# Substitutions in a nanobody against an Actinomadura Roadblock/LC7 domain-containing protein

Target sequence: MTSPPPSITPAEPRSGTGDLGWLLVNFLEEVPGVDAGVLGTLDGLPLASAGLSEAKSAHLAAVATTQNSAGKAGGNIIDPPGGDVELVIVQLSRRYVFVMNTQQGTTGDTAVAGTLLTVLAAPDVDTRMVGNEMAALIKSVARHLGTTTRTATADGSVNAGPGDEA

Starting nanobody: QVQLVESGGGLVQPGGSLRLSCAASGFTFSKYIMNWYRQVPGQGLEWVTSISKSEITAYADSVKGRFTVSRDNPKSTVSLQMNSLKPEDTGVYYCMAAVNKDSDERHWGQGTQVTVSS

Modelled complex:
């Protein structure tokens, strides 16, 4: 009686921030105690979010850039310098904020323009578990952003002549 | 038998509104993440929005601020309120149910046509 779904689906979903939204929704459901997330550029542009209004997503993306910069500055006060920020954790009385650089664990083949994954979590979460799950999500995000970033990065050097936006 | 049935599509002028509904049966609706996708003419399948079991939502940039997804677990329905419609929103809208992103099992509806034209 049940008709199976078509065995041939339309073309694969287009790459972009839309697929990242689905990934974030799934992440928030699967990781206990994480209520909201935003992926943003190092300049504070929100690329995808879940569990937040558009205005709050933009605000959190901007806050994440400040936290990333402050962490890097502090970690590089002494020699040898601490390097790039891998993870920032802010523990508040009623909330954690986690900020992870998406270039963490991605080198060479899948170089991605710097972005920050930020999540808000309950104060009783297992922070090691949240950090591990964020790192796993980043591999999926890096694949999507690598495609988008390469397209954007190449725009100035590709097809600048034929009249379309670059 | 799992079934998803979309309804509410139709012809509407630019700037108009439609409300799509997806009625689910044959599975425990409250355990599934519900998704809306659309097939735009000449393009591939495009993710539109998701709503999780605990009602966490996300939207594609092209629809943010204009579309609102909601679910009614007692009625086993997910709805998509579409406001300020544009010709670019024309396409076949599908609902999709999955337990999580890692599930091999995805349940798709048959789709409902939305046409935004003068």

The site centres on a target helix bearing W22, V25, N26 and E29. The nanobody's I33, N35, W47 and K101 gather around target W22, while its S52 and S54 hydrogen-bond to target E29. All structures and binding outcomes here are computational predictions, not measurements.

Numbering is sequential along each chain, not an antibody scheme. Substitutions are always in the nanobody, and each variant is built from and compared with the current lead, initially the starting design.

## N35T/S54G/A58V

Should N35T/S54G/A58V be avoided?

Result: Yes, predicted binding drops.

In the current lead, N35 rests against target W22, S54 hydrogen-bonds to target E29, and A58 lies against target G21 and A50. Glycine removes the bonding hydroxyl, and valine adds bulk. Either could hurt, as could threonine, but the variant cannot be placed reliably and the cause stays open.

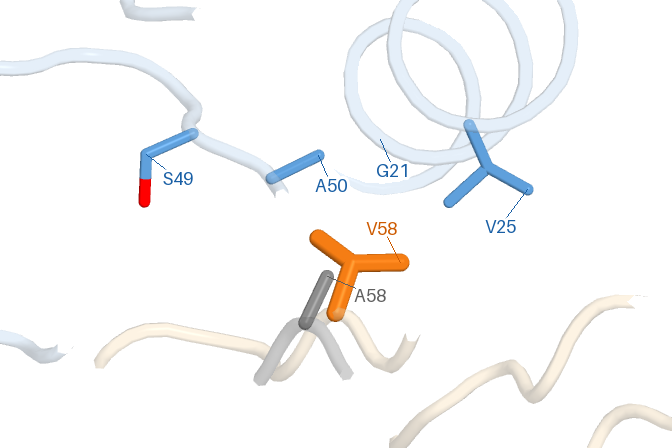
A58V near target G21, V25, S49 and A50, with the old side chain gray, the new one orange and target residues blue. Only one of the repeated predictions is pictured each time, with dashes for its possible hydrogen bonds; the text follows the consensus of the predictions, so the two can differ.

## I33F/T57I

Is it true that I33F/T57I would leave binding unaffected?

Result: No, binding is predicted to rise.

In CDR1, I33 contacts only target W22, whereas F33 also reaches target V25, N26 and E29. In CDR2, position 57 loses its backbone hydrogen bond to target G51, and neighbouring I56 trades target A50 for V25 and E29. The ring's broader coverage of the helix plausibly helps, though neither substitution is tested alone. Both carry forward.

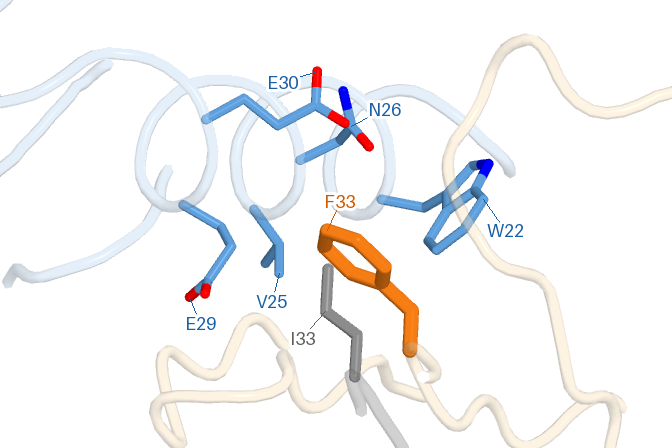
I33F beside target W22, V25, N26 and E29.

## S54W/R106H

Should I prioritize S54W/R106H when choosing binders to make?

Result: No, modelled binding falls sharply.

S54 hydrogen-bonds to target E29 through both backbone and side chain, while R106 in CDR3 only grazes target W22. No dependable complex emerges for the variant. Exchanging a small hydroxyl for a bulky indole may disrupt the bonds to E29, but R106H could also contribute.

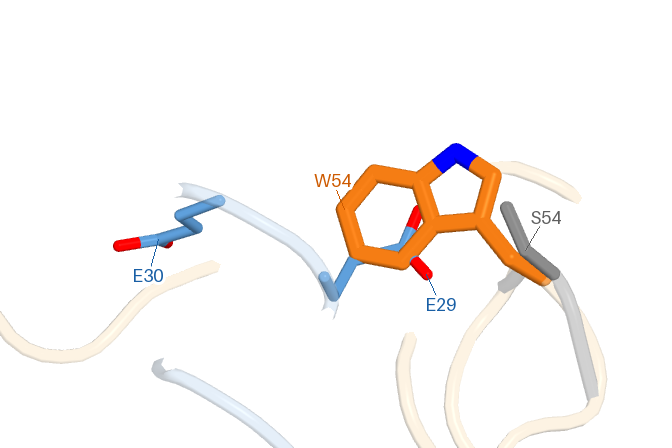
S54W overlaid on the earlier design's pose, with target E29 and E30.

## N35Q/I56H

What is your best estimate: does N35Q/I56H strengthen, weaken or preserve binding?

Result: It weakens binding greatly, by this estimate.

Glutamine lengthens the CDR1 side chain beside target W22, and histidine puts a polar ring where I56 meets target V25, L28 and E29. Crowding and poorer hydrophobic contact are both plausible, but the variant's position is too uncertain to distinguish them.

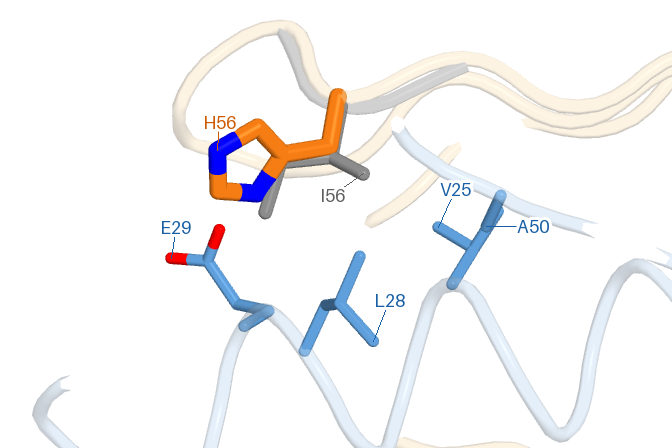
I56H overlaid on the earlier design's pose, with target V25, L28, E29 and A50.

## N35R

Should N35R be avoided?

Result: Yes, computed binding drops steeply.

This single substitution leaves the nanobody without a clear binding mode. The compact N35 sits against target W22, so a long, charged arginine probably cannot be accommodated there.

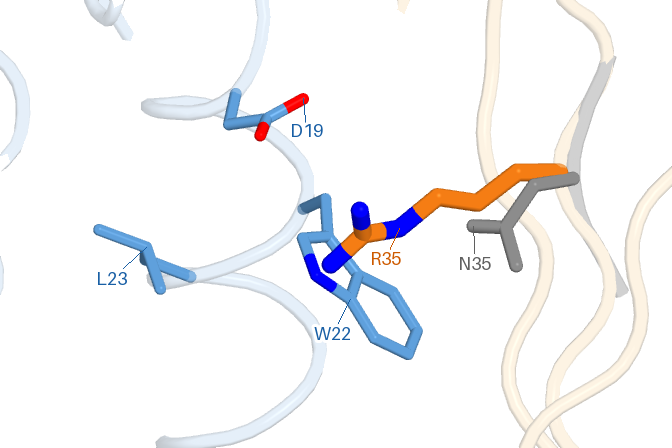
N35R overlaid on the earlier design's pose, with target D19, W22 and L23.

## F33K/S52E

Is it true that F33K/S52E would make no difference to binding?

Result: No, a large drop is predicted.

Lysine removes the ring spanning target W22, V25, N26 and E29. Glutamate replaces a serine that hydrogen-bonds to target E29, potentially bringing two negative charges together. Both explanations are inferences, since the variant has no trustworthy placement.

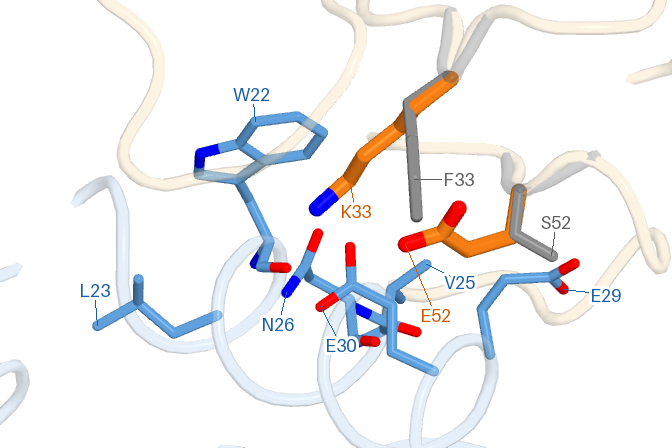
F33K/S52E overlaid on the earlier design's pose, with target W22, V25, N26 and E29.

## S52K

Should I prioritize S52K?

Result: No, expected binding falls a long way.

Lysine might seem a natural partner for target E29, yet no convincing complex forms in the prediction. S52 already touches and hydrogen-bonds to that glutamate, which suggests that a short reach matters more here than an opposite charge.

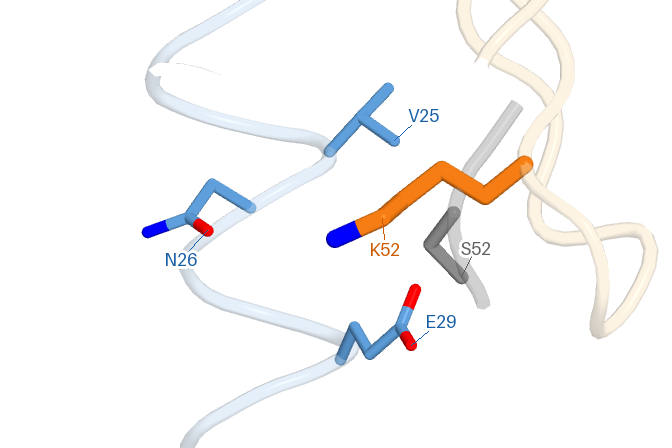
S52K beside target V25, N26 and E29.

## N100V

Would you estimate that N100V strengthens, weakens or preserves binding?

Result: It weakens predicted binding severely.

N100 in CDR3 makes only glancing contact with target W22 and N26, and the variant cannot be positioned with confidence. The contacts do not explain so large a loss. Asparagine may support a loop shape that branched valine disfavors.

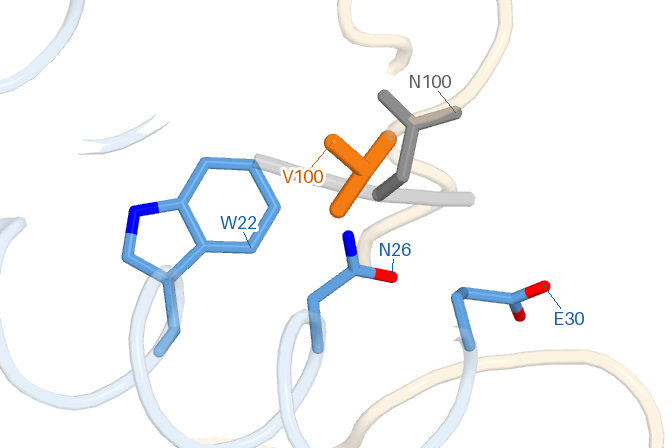
N100V beside target W22, N26 and E30.

## I56N/K101W

Should I56N/K101W be avoided?

Result: Yes, modelled binding is much weaker.

I56 covers target V25, L28 and E29. K101 in CDR3 lies along target W22, L23 and N26, with a backbone hydrogen bond to the last. Asparagine may be too polar for the first patch, or tryptophan too bulky for the second. With no reliable structure, neither can be singled out.

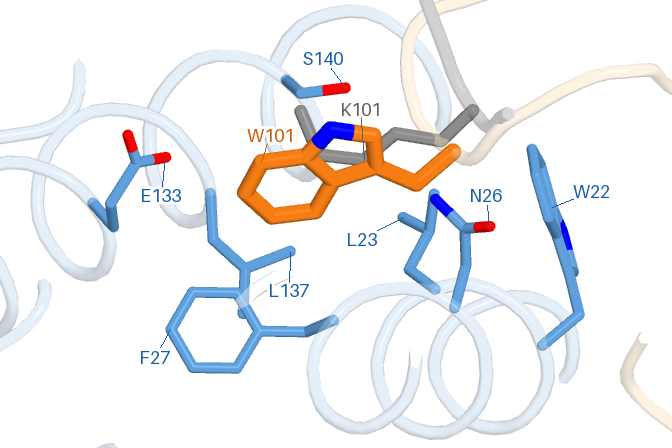
K101W near target W22, L23, N26, L137 and S140.

## K31D/K53R/K101Y

Is it true that K31D/K53R/K101Y would leave binding unchanged?

Result: No, computed binding rises.

Y101 keeps the lysine's contacts, adds packing against target D19 and H144, and hydrogen-bonds to D19. R53 in CDR2 stays against target E29 and forms salt bridges with it and target E30. Position 31 in CDR1 has no consistent target contact before or after.

Elsewhere, target W22 gains a hydrogen bond with nanobody N35 and packing from M96 and R106, while nanobody S50 loses touch with target V25. Tyrosine's ring and hydroxyl appear to suit a partly hydrophobic patch, and arginine's broad charged tip an acidic pair, but their shares are unresolved. All three substitutions carry forward.

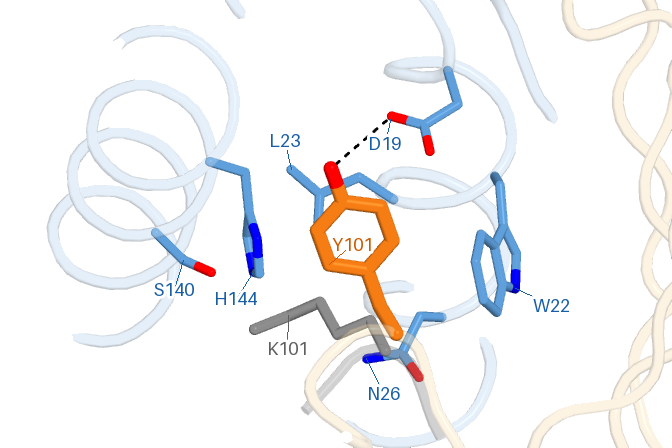
K101Y among target D19, W22, L23, N26 and H144.

## S50G/I56V/Y101W

Does S50G/I56V/Y101W deserve priority?

Result: No, predicted binding falls heavily.

Glycine removes a CDR2 side chain touching target W22, valine shortens the one covering target V25 and L28, and tryptophan lacks tyrosine's hydroxyl for bonding to target D19. The variant finds no well-defined fit. Tryptophan at 101 again accompanies a loss, though again alongside other changes.

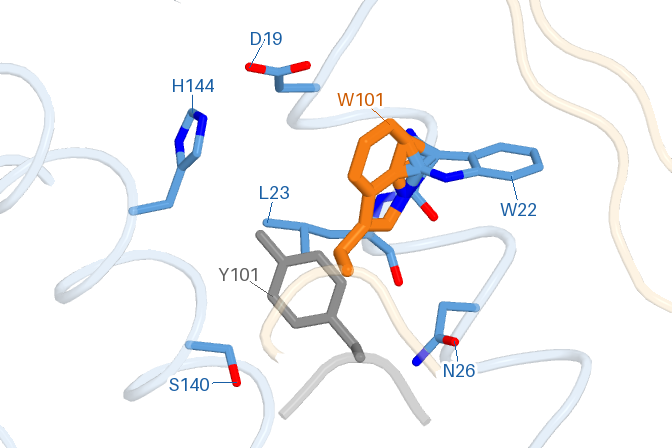
Y101W among target D19, W22, L23, N26 and H144.

## N35R with Y101 present

By your best estimate, does N35R now strengthen, weaken or preserve binding?

Result: It weakens binding greatly, by this estimate.

In the current lead, N35 hydrogen-bonds to target W22 as well as resting against it. Arginine again yields no credible complex. The same outcome in two backgrounds supports the inference that this spot does not suit a long, charged side chain.

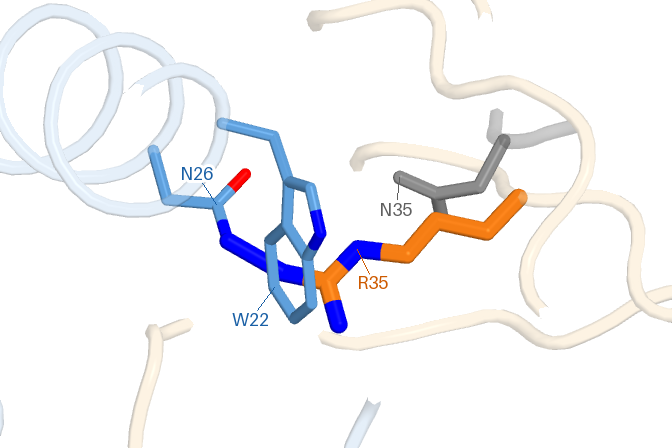
N35R beside target W22 and N26.

## F33I/Y101K

Should F33I/Y101K be avoided?

Result: Yes, expected binding drops sharply.

Both positions revert to their starting residues. I33 keeps target W22 but loses V25, N26 and E29, and K101 gives up target D19 and H144. Target W22 also loses its hydrogen bond with nanobody N35 and its packing with R106. Because D31, R53 and I57 remain, this variant shows that the aromatic pair matters to the prediction, without separating the two rings.

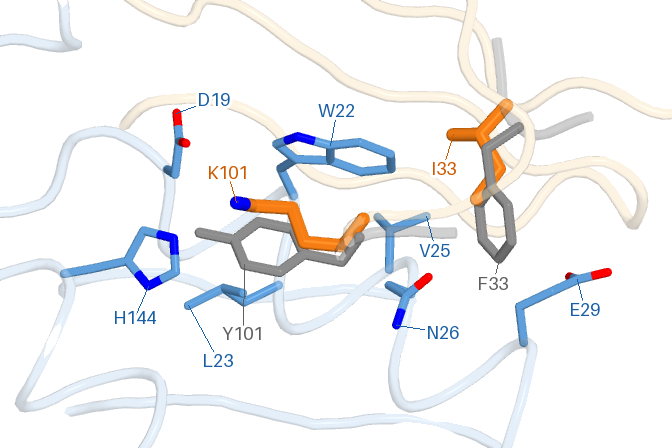
F33I/Y101K with target D19, W22, V25, N26, E29 and H144.

## D102Y

Is it true that D102Y would leave binding unaffected?

Result: No, modelled binding improves.

D102 in CDR3 merely brushes target S140. Y102 packs against target L23 and S140 and hydrogen-bonds to the serine. Its ring probably supplies the reach and hydrophobic surface that aspartate lacks. The nanobody also shifts on the target, so the benefit may not be entirely local. D102Y joins the current lead.

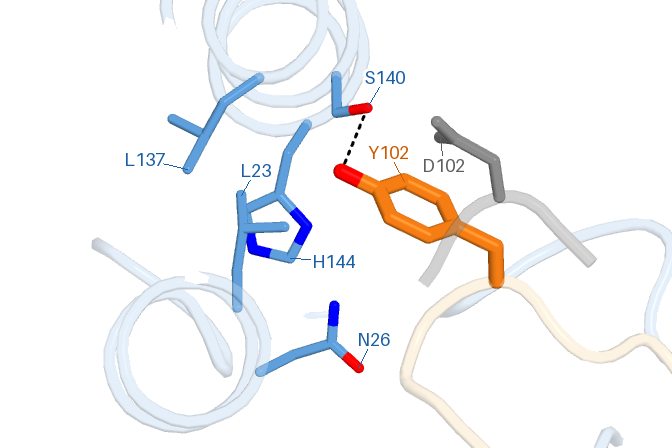
D102Y near target L23, N26, L137, S140 and H144.

## N35F/S54H/Y101H

Should I prioritize N35F/S54H/Y101H?

Result: No, computed binding is far weaker.

Each substitution replaces a hydrogen-bonding side chain: N35 partners target W22, S54 target E29, and Y101 target D19. Rings may crowd the first two sites, and histidine may fall short at the third. The variant's placement is too uncertain to confirm either idea.

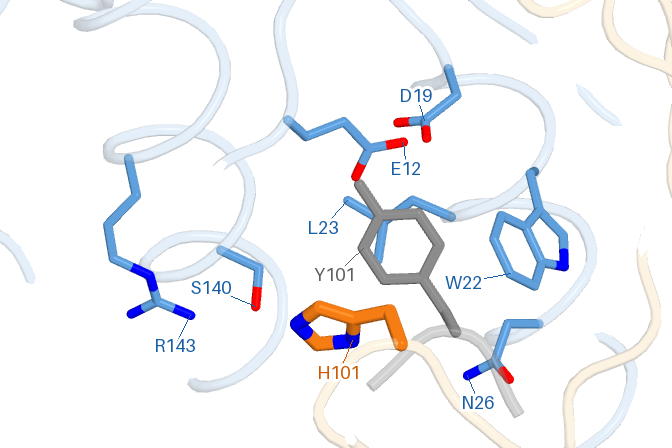
Y101H overlaid on the earlier design's pose, with target D19, W22, L23 and N26.

## The final design

The best design carries K31D/I33F/K53R/T57I/K101Y/D102Y. Its interface is confidently modelled, and its predicted binding is far better than the starting nanobody's.

Final sequence: QVQLVESGGGLVQPGGSLRLSCAASGFTFSDYFMNWYRQVPGQGLEWVTSISRSEIIAYADSVKGRFTVSRDNPKSTVSLQMNSLKPEDTGVYYCMAAVNYYSDERHWGQGTQVTVSS

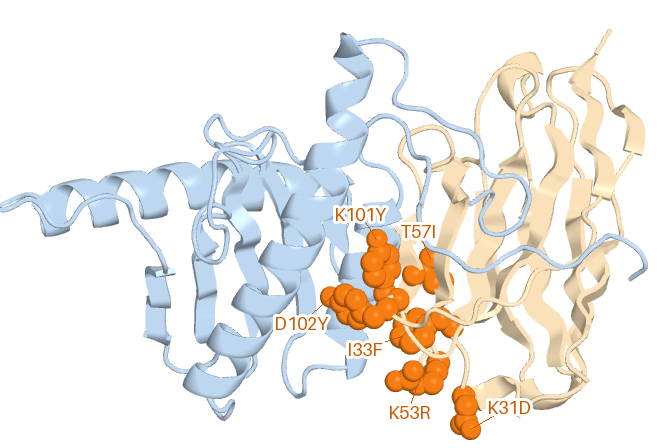
The whole final complex, with the target pale blue, the nanobody pale orange and side chains that differ from the start as orange spheres.

## What this target wants from a binder

The predictions favor aromatic side chains along the target helix around W22. Nanobody F33 spans target W22 to E29, Y101 combines packing with a hydrogen bond to target D19, and Y102 links target L23 and S140. The evidence isolates Y102 and supports F33 and Y101 jointly. A compact, polar N35 helps surround target W22, along with nanobody W47, S50, M96, A98 and R106.

Around target E29, the favored arrangement has small hydrogen-bonding serines at nanobody positions 52 and 54, arginine at 53 reaching target E29 and E30, and hydrophobic I56 over target V25 and L28.

The predictions argue most directly against N35R, S52K and N100V, each very costly alone. Other replacements at 35, glutamate at 52, glycine or rings at 54, smaller or polar residues at 56, and tryptophan or histidine at 101 also warrant caution, although these appear only in combinations.